Side-chain changes in a nanobody directed at a thioredoxin domain-containing protein

The target was a thioredoxin domain-containing protein from Ustilaginales, or possibly one domain of it.

Target sequence: MTLTSSTSIPSASLTGSTPQYLIFFSSGNPPWCPDCVDAQPAINHVFGSSTADAHTVLVDRPDWKSPDNIFRTQFSITCIPTITKMINGKEVARIEDAECKTIDSVTKFIQ

Starting nanobody, numbered sequentially along the chain: QVQLQESGGGLVQAGGSLRLSCAASGNISNILLMGWYRQAPGKEREFVAAITSERDTNYADSVKGRFTISRDNAKNTVYLQMNSLKPEDTAVYYCASGFANYWGQGTQVTVSS

In silico complex, binder last:
């Protein structure tokens, strides 16, 4: 897990002028989503050893299944795990699913 | 699904003011992030200002002190008050929501010297 997590997106992640990373991830311990379970080691390793500003957005399974889920409707999050790179509230890049499962891919994404 | 509609663009003399509006519609009751971007001919689209539903704001350095972003959460509408306009501010101004995943059609702002 990164340094901070919650079920919402912090305003700092939406207004920061330096890169802010949002990690959309299933809630639970273990996570309810199998893809998140598979990705957790790589995400924890890279973000745990990084100085990147990152926040994990935890999504409960019932909320994720709703077509009105705010992350789906307002931020076009279509799968979890998804990691977005944000500058001034604009997404400049993202990686999804399989790319979140390897240390190499996650490391390259935050460089 | 978000639909965005800008209004308020036009022609104005340098030093003048304009106020842009962006109304969001569709199946949303509370838009967490809205903002303004602009694109001059031959340039990349650039960030201007953003505001959250909690009214935290951020501005590009080039507009700080001259532009003010605000919002009416009940109407899901965002405003950009543009004062002390310069010819360099000439661009198509786009409203955006989410992670800039939803865009309006743009409104032209032309600042004459």
């Amino acid at each position: 897990m990164t340094l901070t997590s919650s079920t919402s997106i912090p305003s700092a992640s939406l207004t920061g002028s330096t890169p802010q990373y949002l990690i959309f991830f299933s809630s639970g311990n273990p996570p309810w989503c199998p893809d998140c379970v598979d990705a957790q080691p790589a995400i924890n390793h890279v973000f745990g050893s990084s100085t990147a500003d990152a926040h994990t957005v935890l999504v409960d399974r019932p909320d994720w299944k709703s077509p009105d889920n705010i992350f789906r409707t307002q931020f076009s999050i279509t799968c979890i795990p998804t990691i977005t790179k944000m500058i001034n509230g604009k997404e400049v890049a993202r990686i999804e699913d399989a790319e979140c499962k390897t240390i190499d891919s996650v490391t390259k994404f935050i460089q | 699904q978000v639909q965005l509609q800008e209004s308020g663009g036009g022609l104005v003399q340098a030093g003048g003011s304009l106020r842009l509006s962006c109304a969001a519609s569709g199946n949303i009751s509370n838009i967490l992030l809205m903002g303004w971007y602009r694109q001059a001919p031959g340039k990349e689209r650039e960030f201007v200002a953003a505001i959250t539903s909690e009214r935290d704001t951020n501005y590009a350095d080039s507009v700080k002190g001259r532009f003010t972003i605000s919002r009416d959460n009940a109407k899901n509408t965002v405003y950009l008050q543009m004062n002390s306009l310069k010819p360099e501010d000439t661009a198509v101004y786009y409203c955006a929501s989410g992670f800039a995943n939803y865009w309006g059609q743009g409104t032209q702002v032309t600042v004459s010297s």

All structures and binding changes described here are computational predictions, not experimental observations.

1. The first mutant combined N30Y in CDR1 with N58R in CDR2, and it scored below the starting design. N30 had made a backbone hydrogen bond to target Q74, while N58 had rested against target T15 and hydrogen-bonded to its backbone and to target N88. The mutant could not be placed reliably on the target. The longer arginine may have been unable to reproduce the asparagine's bonds, but the two changes were not tested separately. Neither was kept.

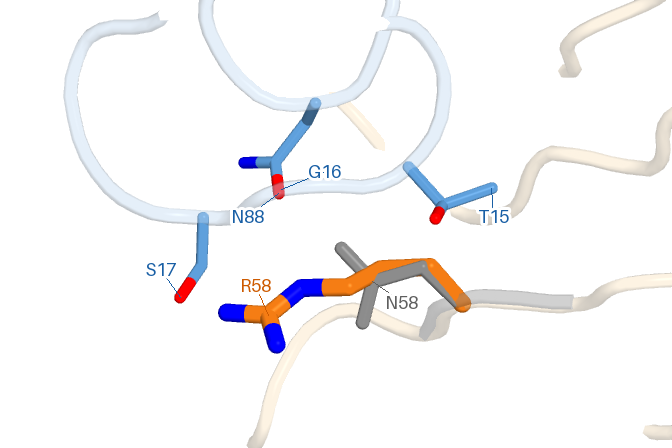
N58R near target T15, G16, S17 and N88, overlaid on the earlier pose, with the old side chain gray, the new one orange and target residues blue. In every panel, a dashed line is a polar contact in that particular model; some don't hold up in repeat predictions, and the text doesn't count them.

2. T52S, in CDR2 of the starting design, was predicted to weaken binding and was dropped. T52 had lain against S11 and L14 in a target helix. Serine keeps the hydroxyl but lacks the methyl group, so lost packing was a plausible cause in this setting, although no dependable pose was available to confirm it.

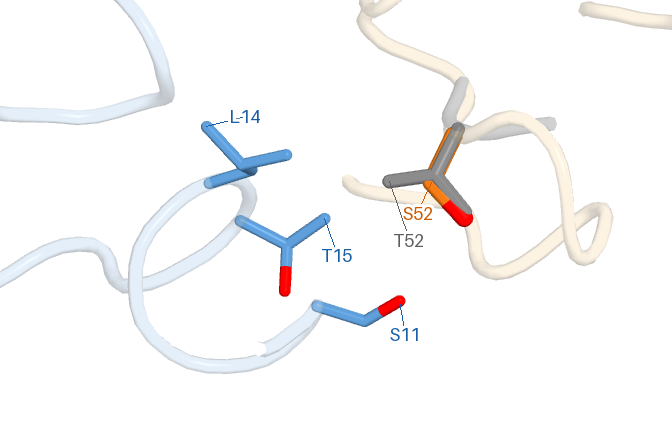
T52S overlaid on the earlier pose, beside target S11, L14 and T15.

3. The CDR2 mutant D56G was inferior by the score, leaving the starting design as the current lead. D56 had touched target S11 and hydrogen-bonded to it. The mutant's binding mode was uncertain, but glycine offers no side chain for such contacts and may also have loosened the loop.

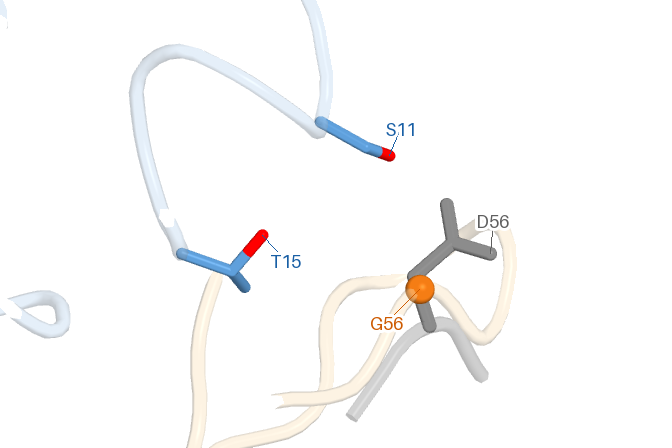
D56G with target S11 and T15.

4. With I31V in CDR1, the nanobody was expected to be a stronger binder, and this mutant became the current lead. Both isoleucine and the smaller valine only grazed target Q74, and elsewhere binder Y102 lost its packing against target T73. These contacts did not explain the gain.

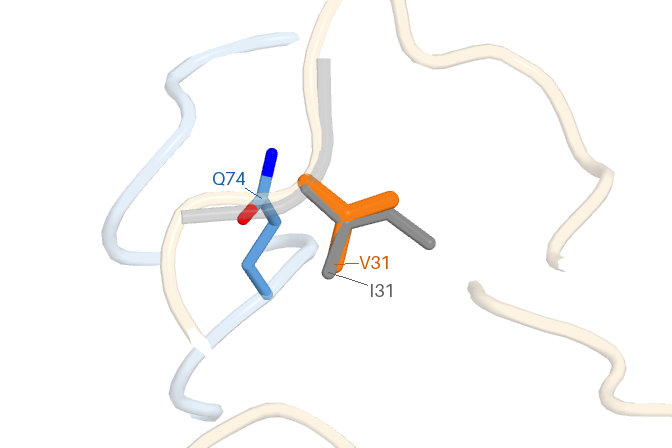
I31V beside target Q74.

5. L32S in CDR1, together with F99Y in CDR3, scored far below the current lead and was discarded. L32 had packed against target I70 and F75, with a backbone hydrogen bond to Q74. F99 had sat among target L22, F24, F75, T84, M86 and E91, its backbone bonded to that of E91. Both changes brought hydroxyls to largely nonpolar contacts, and serine also removed bulk. With no trustworthy pose and no single mutants, the loss could not be assigned to either.

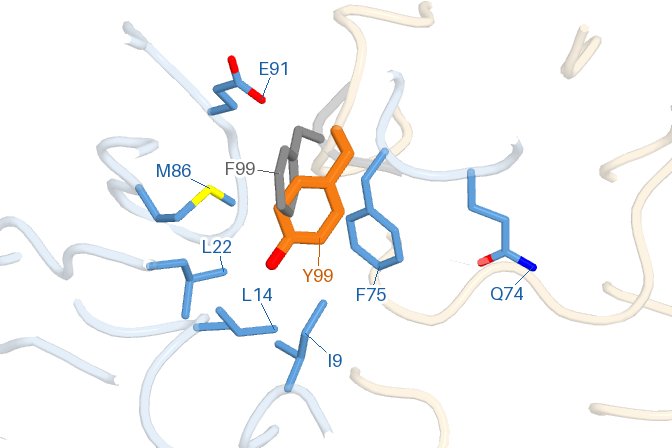
F99Y among target I9, L14, L22, Q74, F75, M86 and E91.

6. T52I in CDR2 was predicted to weaken binding greatly, so threonine stayed. In the current lead, T52 hydrogen-bonded to target S11 and lay against S11 and L14. Isoleucine lacks the hydroxyl and is larger, so it may have both lost the bond and crowded the helix, though its placement remained unresolved.

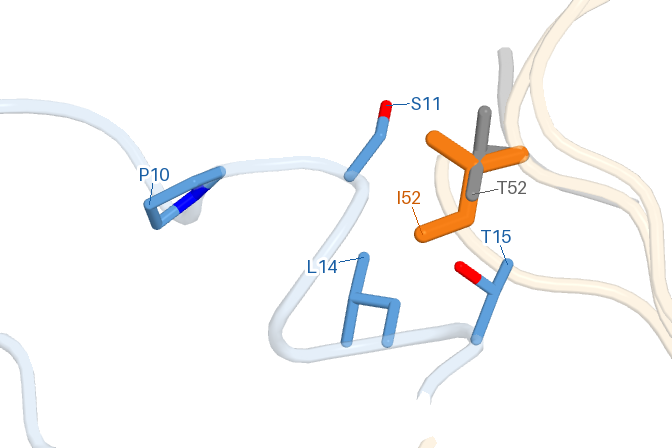
T52I overlaid on the earlier pose, near target P10, S11, L14 and T15.

7. The CDR3 change N101W scored below the current lead and was not retained. N101 had made only glancing contact with target Q74, F75 and S76. Tryptophan yielded no convincing complex, which suggested that this lightly engaged position did not readily accept a large ring.

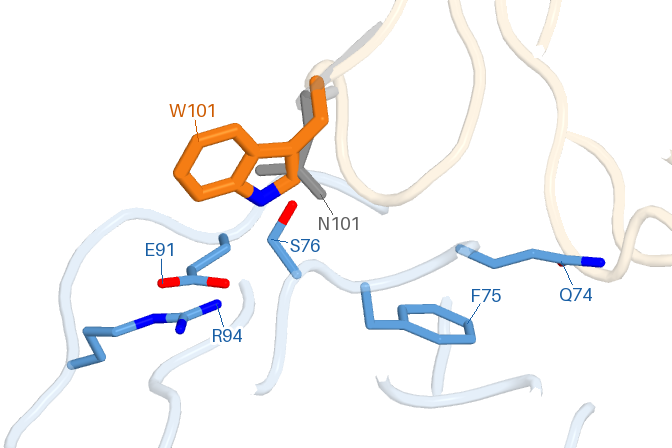
N101W with target Q74, F75, S76, E91 and R94.

8. L33F in CDR1 was far inferior by the score and was set aside. L33 had fitted against target L14 and G89, whereas the mutant had no well-defined pose. Since both side chains are hydrophobic, the likely difficulty was the size and rigid shape of the ring.

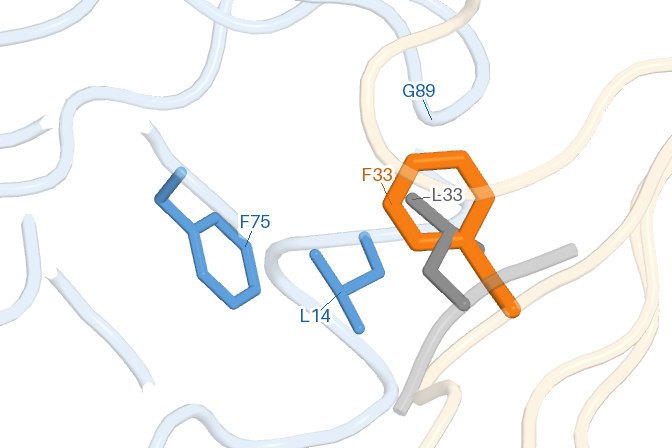
L33F near target L14, F75 and G89.

9. A mutant carrying L33E in CDR1 and D56L in CDR2 was expected to be a much weaker binder and was rejected. It put a charge where leucine had met target L14 and G89, and removed the carboxylate that had bonded to target S11. No reliable structure emerged. Burying glutamate could have been costly, but its effect was not isolated.

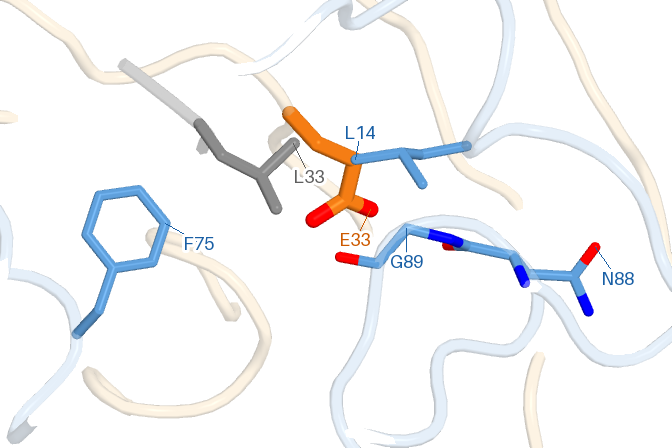
L33E near target L14, F75, N88 and G89.

10. The adjacent CDR1 changes N30E and V31F scored far below the current lead, and neither was carried forward. Both original residues had met target Q74, N30 through a backbone hydrogen bond and V31 only marginally. The added charge or bulk may have disturbed the loop, but the new contacts could not be established.

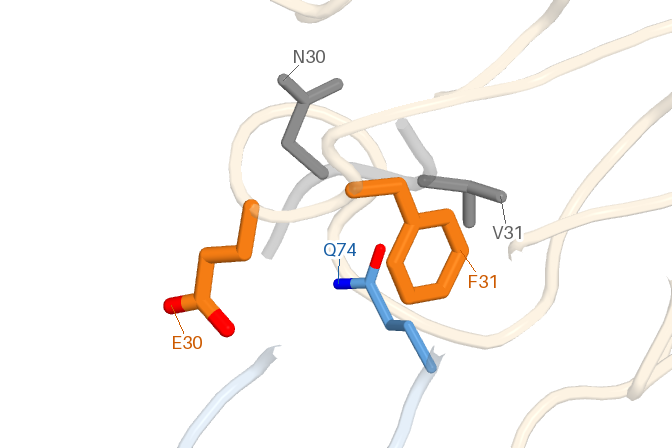
N30E and V31F beside target Q74.

11. Y102T in CDR3 was predicted to weaken binding, and tyrosine was kept. Y102 had hydrogen-bonded to the backbone of target T73 and leaned on Q74. Threonine also bears a hydroxyl but was probably too short to do the same, although the mutant's pose was uncertain.

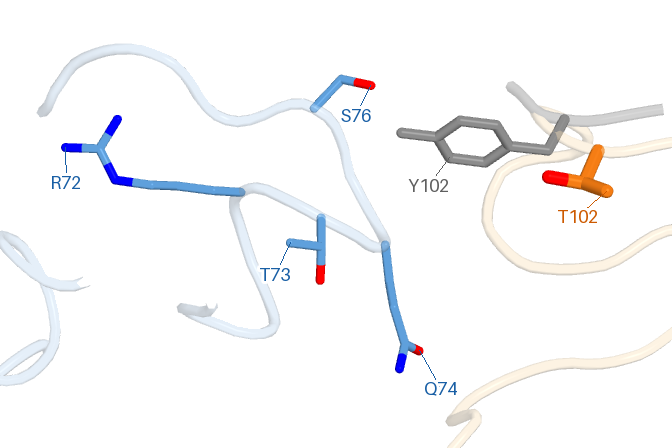
Y102T with target R72, T73, Q74 and S76.

12. D56T in CDR2 was superior by the score and joined I31V in the current lead. Aspartate had touched and hydrogen-bonded to target S11. Threonine gave up the bond but packed against both S11 and target T15. Taken with D56G, this suggested that the site benefited from a compact side chain and required neither the charge nor that bond.

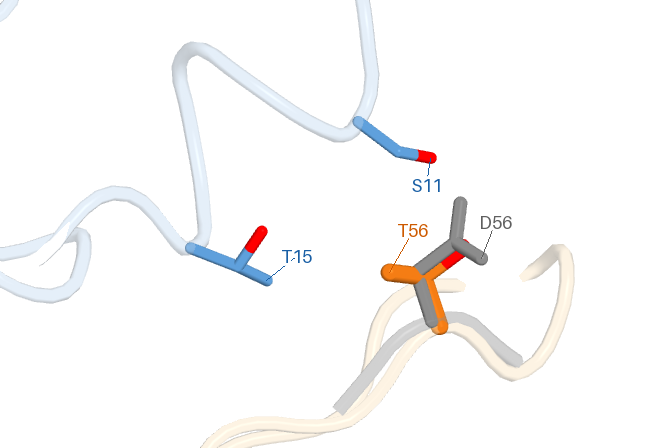
D56T with target S11 and T15.

13. T56V in CDR2 and F99D in CDR3 together scored above the current lead, and both were adopted. V56 kept the contact with target S11 but not T15. F99 had been nestled among target L14, L22, F24, F75, T84, M86 and E91. Of this packing D99 retained only F75, and its backbone bonded to that of target Q74 instead of E91, while its charge lay near the likewise negative E91. Binder N101 gained a hydrogen bond to target S76, whereas T52 ceased packing against target L14, and Y102 against target Q74. So much lost packing left the improvement poorly explained, and neither change could be credited alone.

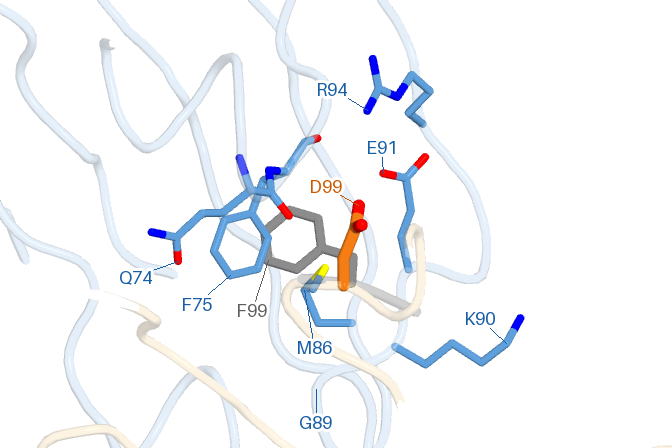
F99D among target Q74, F75, M86, G89, K90, E91 and R94.

14. T52S, now made alongside V31, V56 and D99, was predicted to strengthen binding greatly and entered the current lead. T52 had touched and hydrogen-bonded to target S11; serine kept only the packing, and the nanobody shifted on the target. Binder L33 gained contacts with target S11 and F75, and binder A50 with target T15. V56 left target S11, and D99 lost both its backbone bond to target Q74 and its unfavorable proximity to target E91. The smaller side chain may have permitted this repositioning. Because the same change had scored below the starting design, its benefit appeared to depend on the intervening changes.

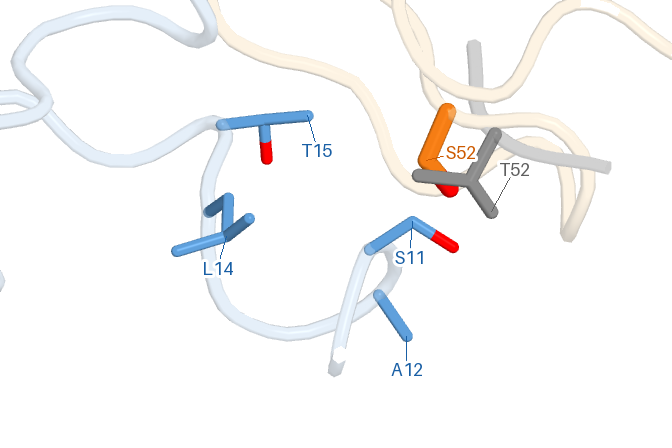
T52S with target S11, A12, L14 and T15.

15. The CDR3 mutant S97V was far inferior by the score and was not kept. S97 had formed a backbone hydrogen bond to target K90, and no credible pose was found with valine. Valine could in principle make the same bond, so the contact alone did not explain the loss; its branching may have altered the loop.

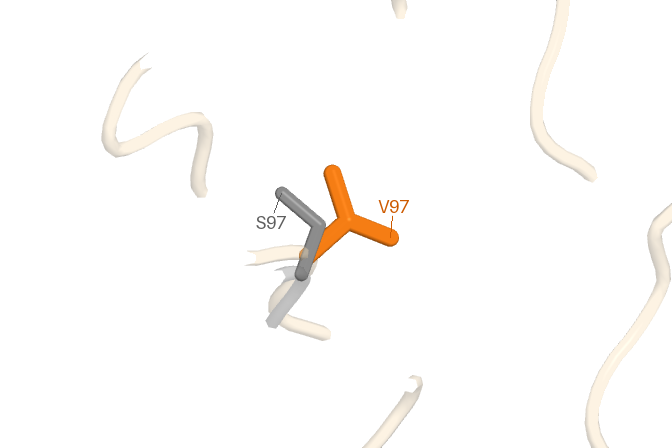
S97V overlaid on the earlier pose, with no target residue close enough to be drawn.

16. With E54Q in CDR2, the nanobody was expected to be a much weaker binder, so glutamate remained. E54 had hydrogen-bonded to target S11 and the backbone of A12, and had rested on A12. The mutant could not be positioned with confidence. Glutamine is similar in size but neutral, which pointed to the carboxylate as the better partner for donors at the start of this target helix.

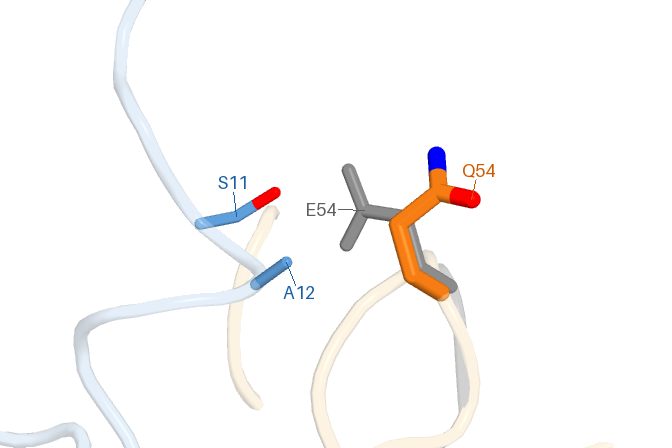
E54Q overlaid on the earlier pose, beside target S11 and A12.

17. S52G in CDR2 scored far below the current lead and was discarded. Serine had lain against target S11, while the glycine mutant had no settled binding mode. Further shrinking this position therefore did not help, perhaps because it removed the contact or made the loop too flexible.

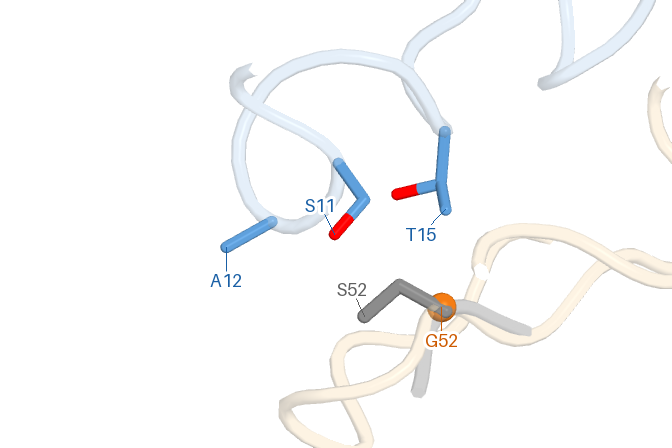
S52G overlaid on the earlier pose, near target S11, A12 and T15.

18. A100W in CDR3 was predicted to weaken binding greatly, and alanine was retained. Its methyl group had sat against target E91. An indole may have been too large for so close an approach, although no dependable complex showed this.

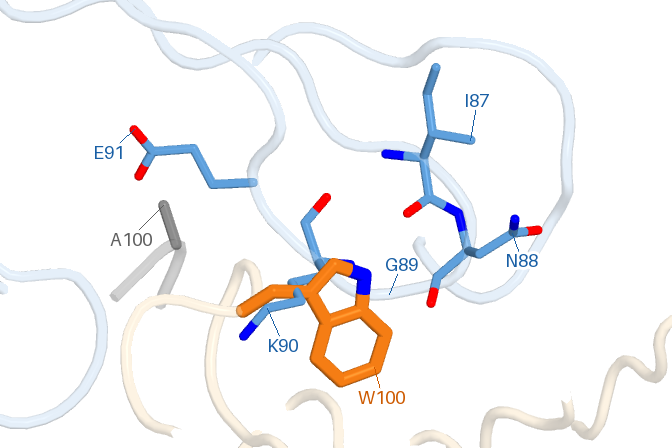
A100W overlaid on the earlier pose, with target I87, N88, G89, K90 and E91.

19. The CDR1 reversion V31I scored about level with the current lead, which stayed unchanged. Either residue merely brushed target Q74. The earlier advantage of valine was thus no longer evident in this background.

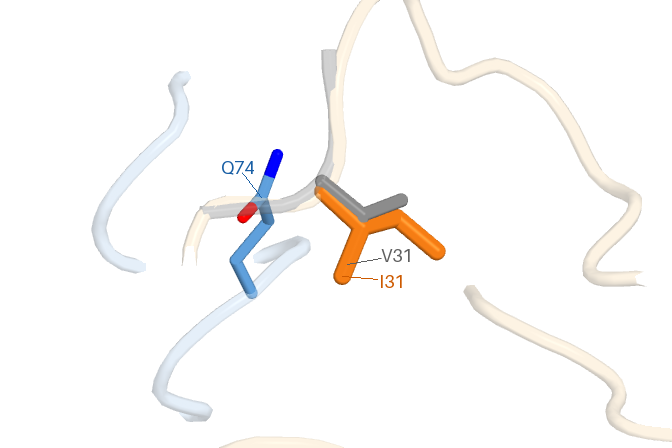
V31I beside target Q74.

The best design overall was mutant 14, which carried I31V, T52S, D56V and F99D relative to the start. It was expected to be a much stronger binder than the starting nanobody, and its interface was modelled with confidence.

Final sequence: QVQLQESGGGLVQAGGSLRLSCAASGNISNVLLMGWYRQAPGKEREFVAAISSERVTNYADSVKGRFTISRDNAKNTVYLQMNSLKPEDTAVYYCASGDANYWGQGTQVTVSS

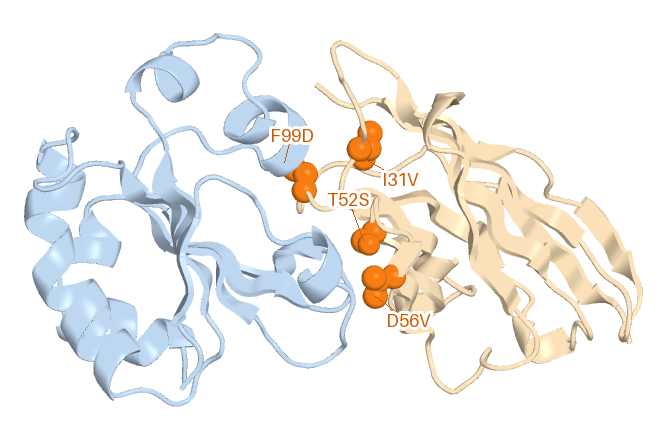
The final complex, with the target pale blue, the nanobody pale orange and the side chains that differ from the start as orange spheres.

In CDR1, the predictions favored leucines on the target's nonpolar surface, with L32 against target I9, I70 and F75, and L33 against target S11, L14, F75 and G89. Backbone hydrogen bonds tied binder N30 and L32 to target Q74, while position 31 ultimately accepted valine or isoleucine. In CDR2, they favored compact side chains and well-placed polar groups along target S11 to T15. These were serine at 52, once the other changes were present, threonine or valine at 56 (valine was tested only with F99D), and a charged glutamate at 54. Binder S53 also hydrogen-bonded to target S11, and N58 to target T15 and N88.

In CDR3, the favored design held small residues against the target strand at K90 and E91, with backbone hydrogen bonds from S97, G98 and D99 and packing from A96 and A100. Binder D99 also bonded to target S76, and the backbone of Y102 to target K90. From the framework, Y37 and W103 lay against target K90, and F47 against target N88. The predictions disfavored added bulk at binder positions 33, 52, 97, 100 and 101, glycine at 52 or 56, a neutral amide at 54, and threonine at 102. Each preference belonged to the background in which it was tested, as the opposite outcomes of T52S showed.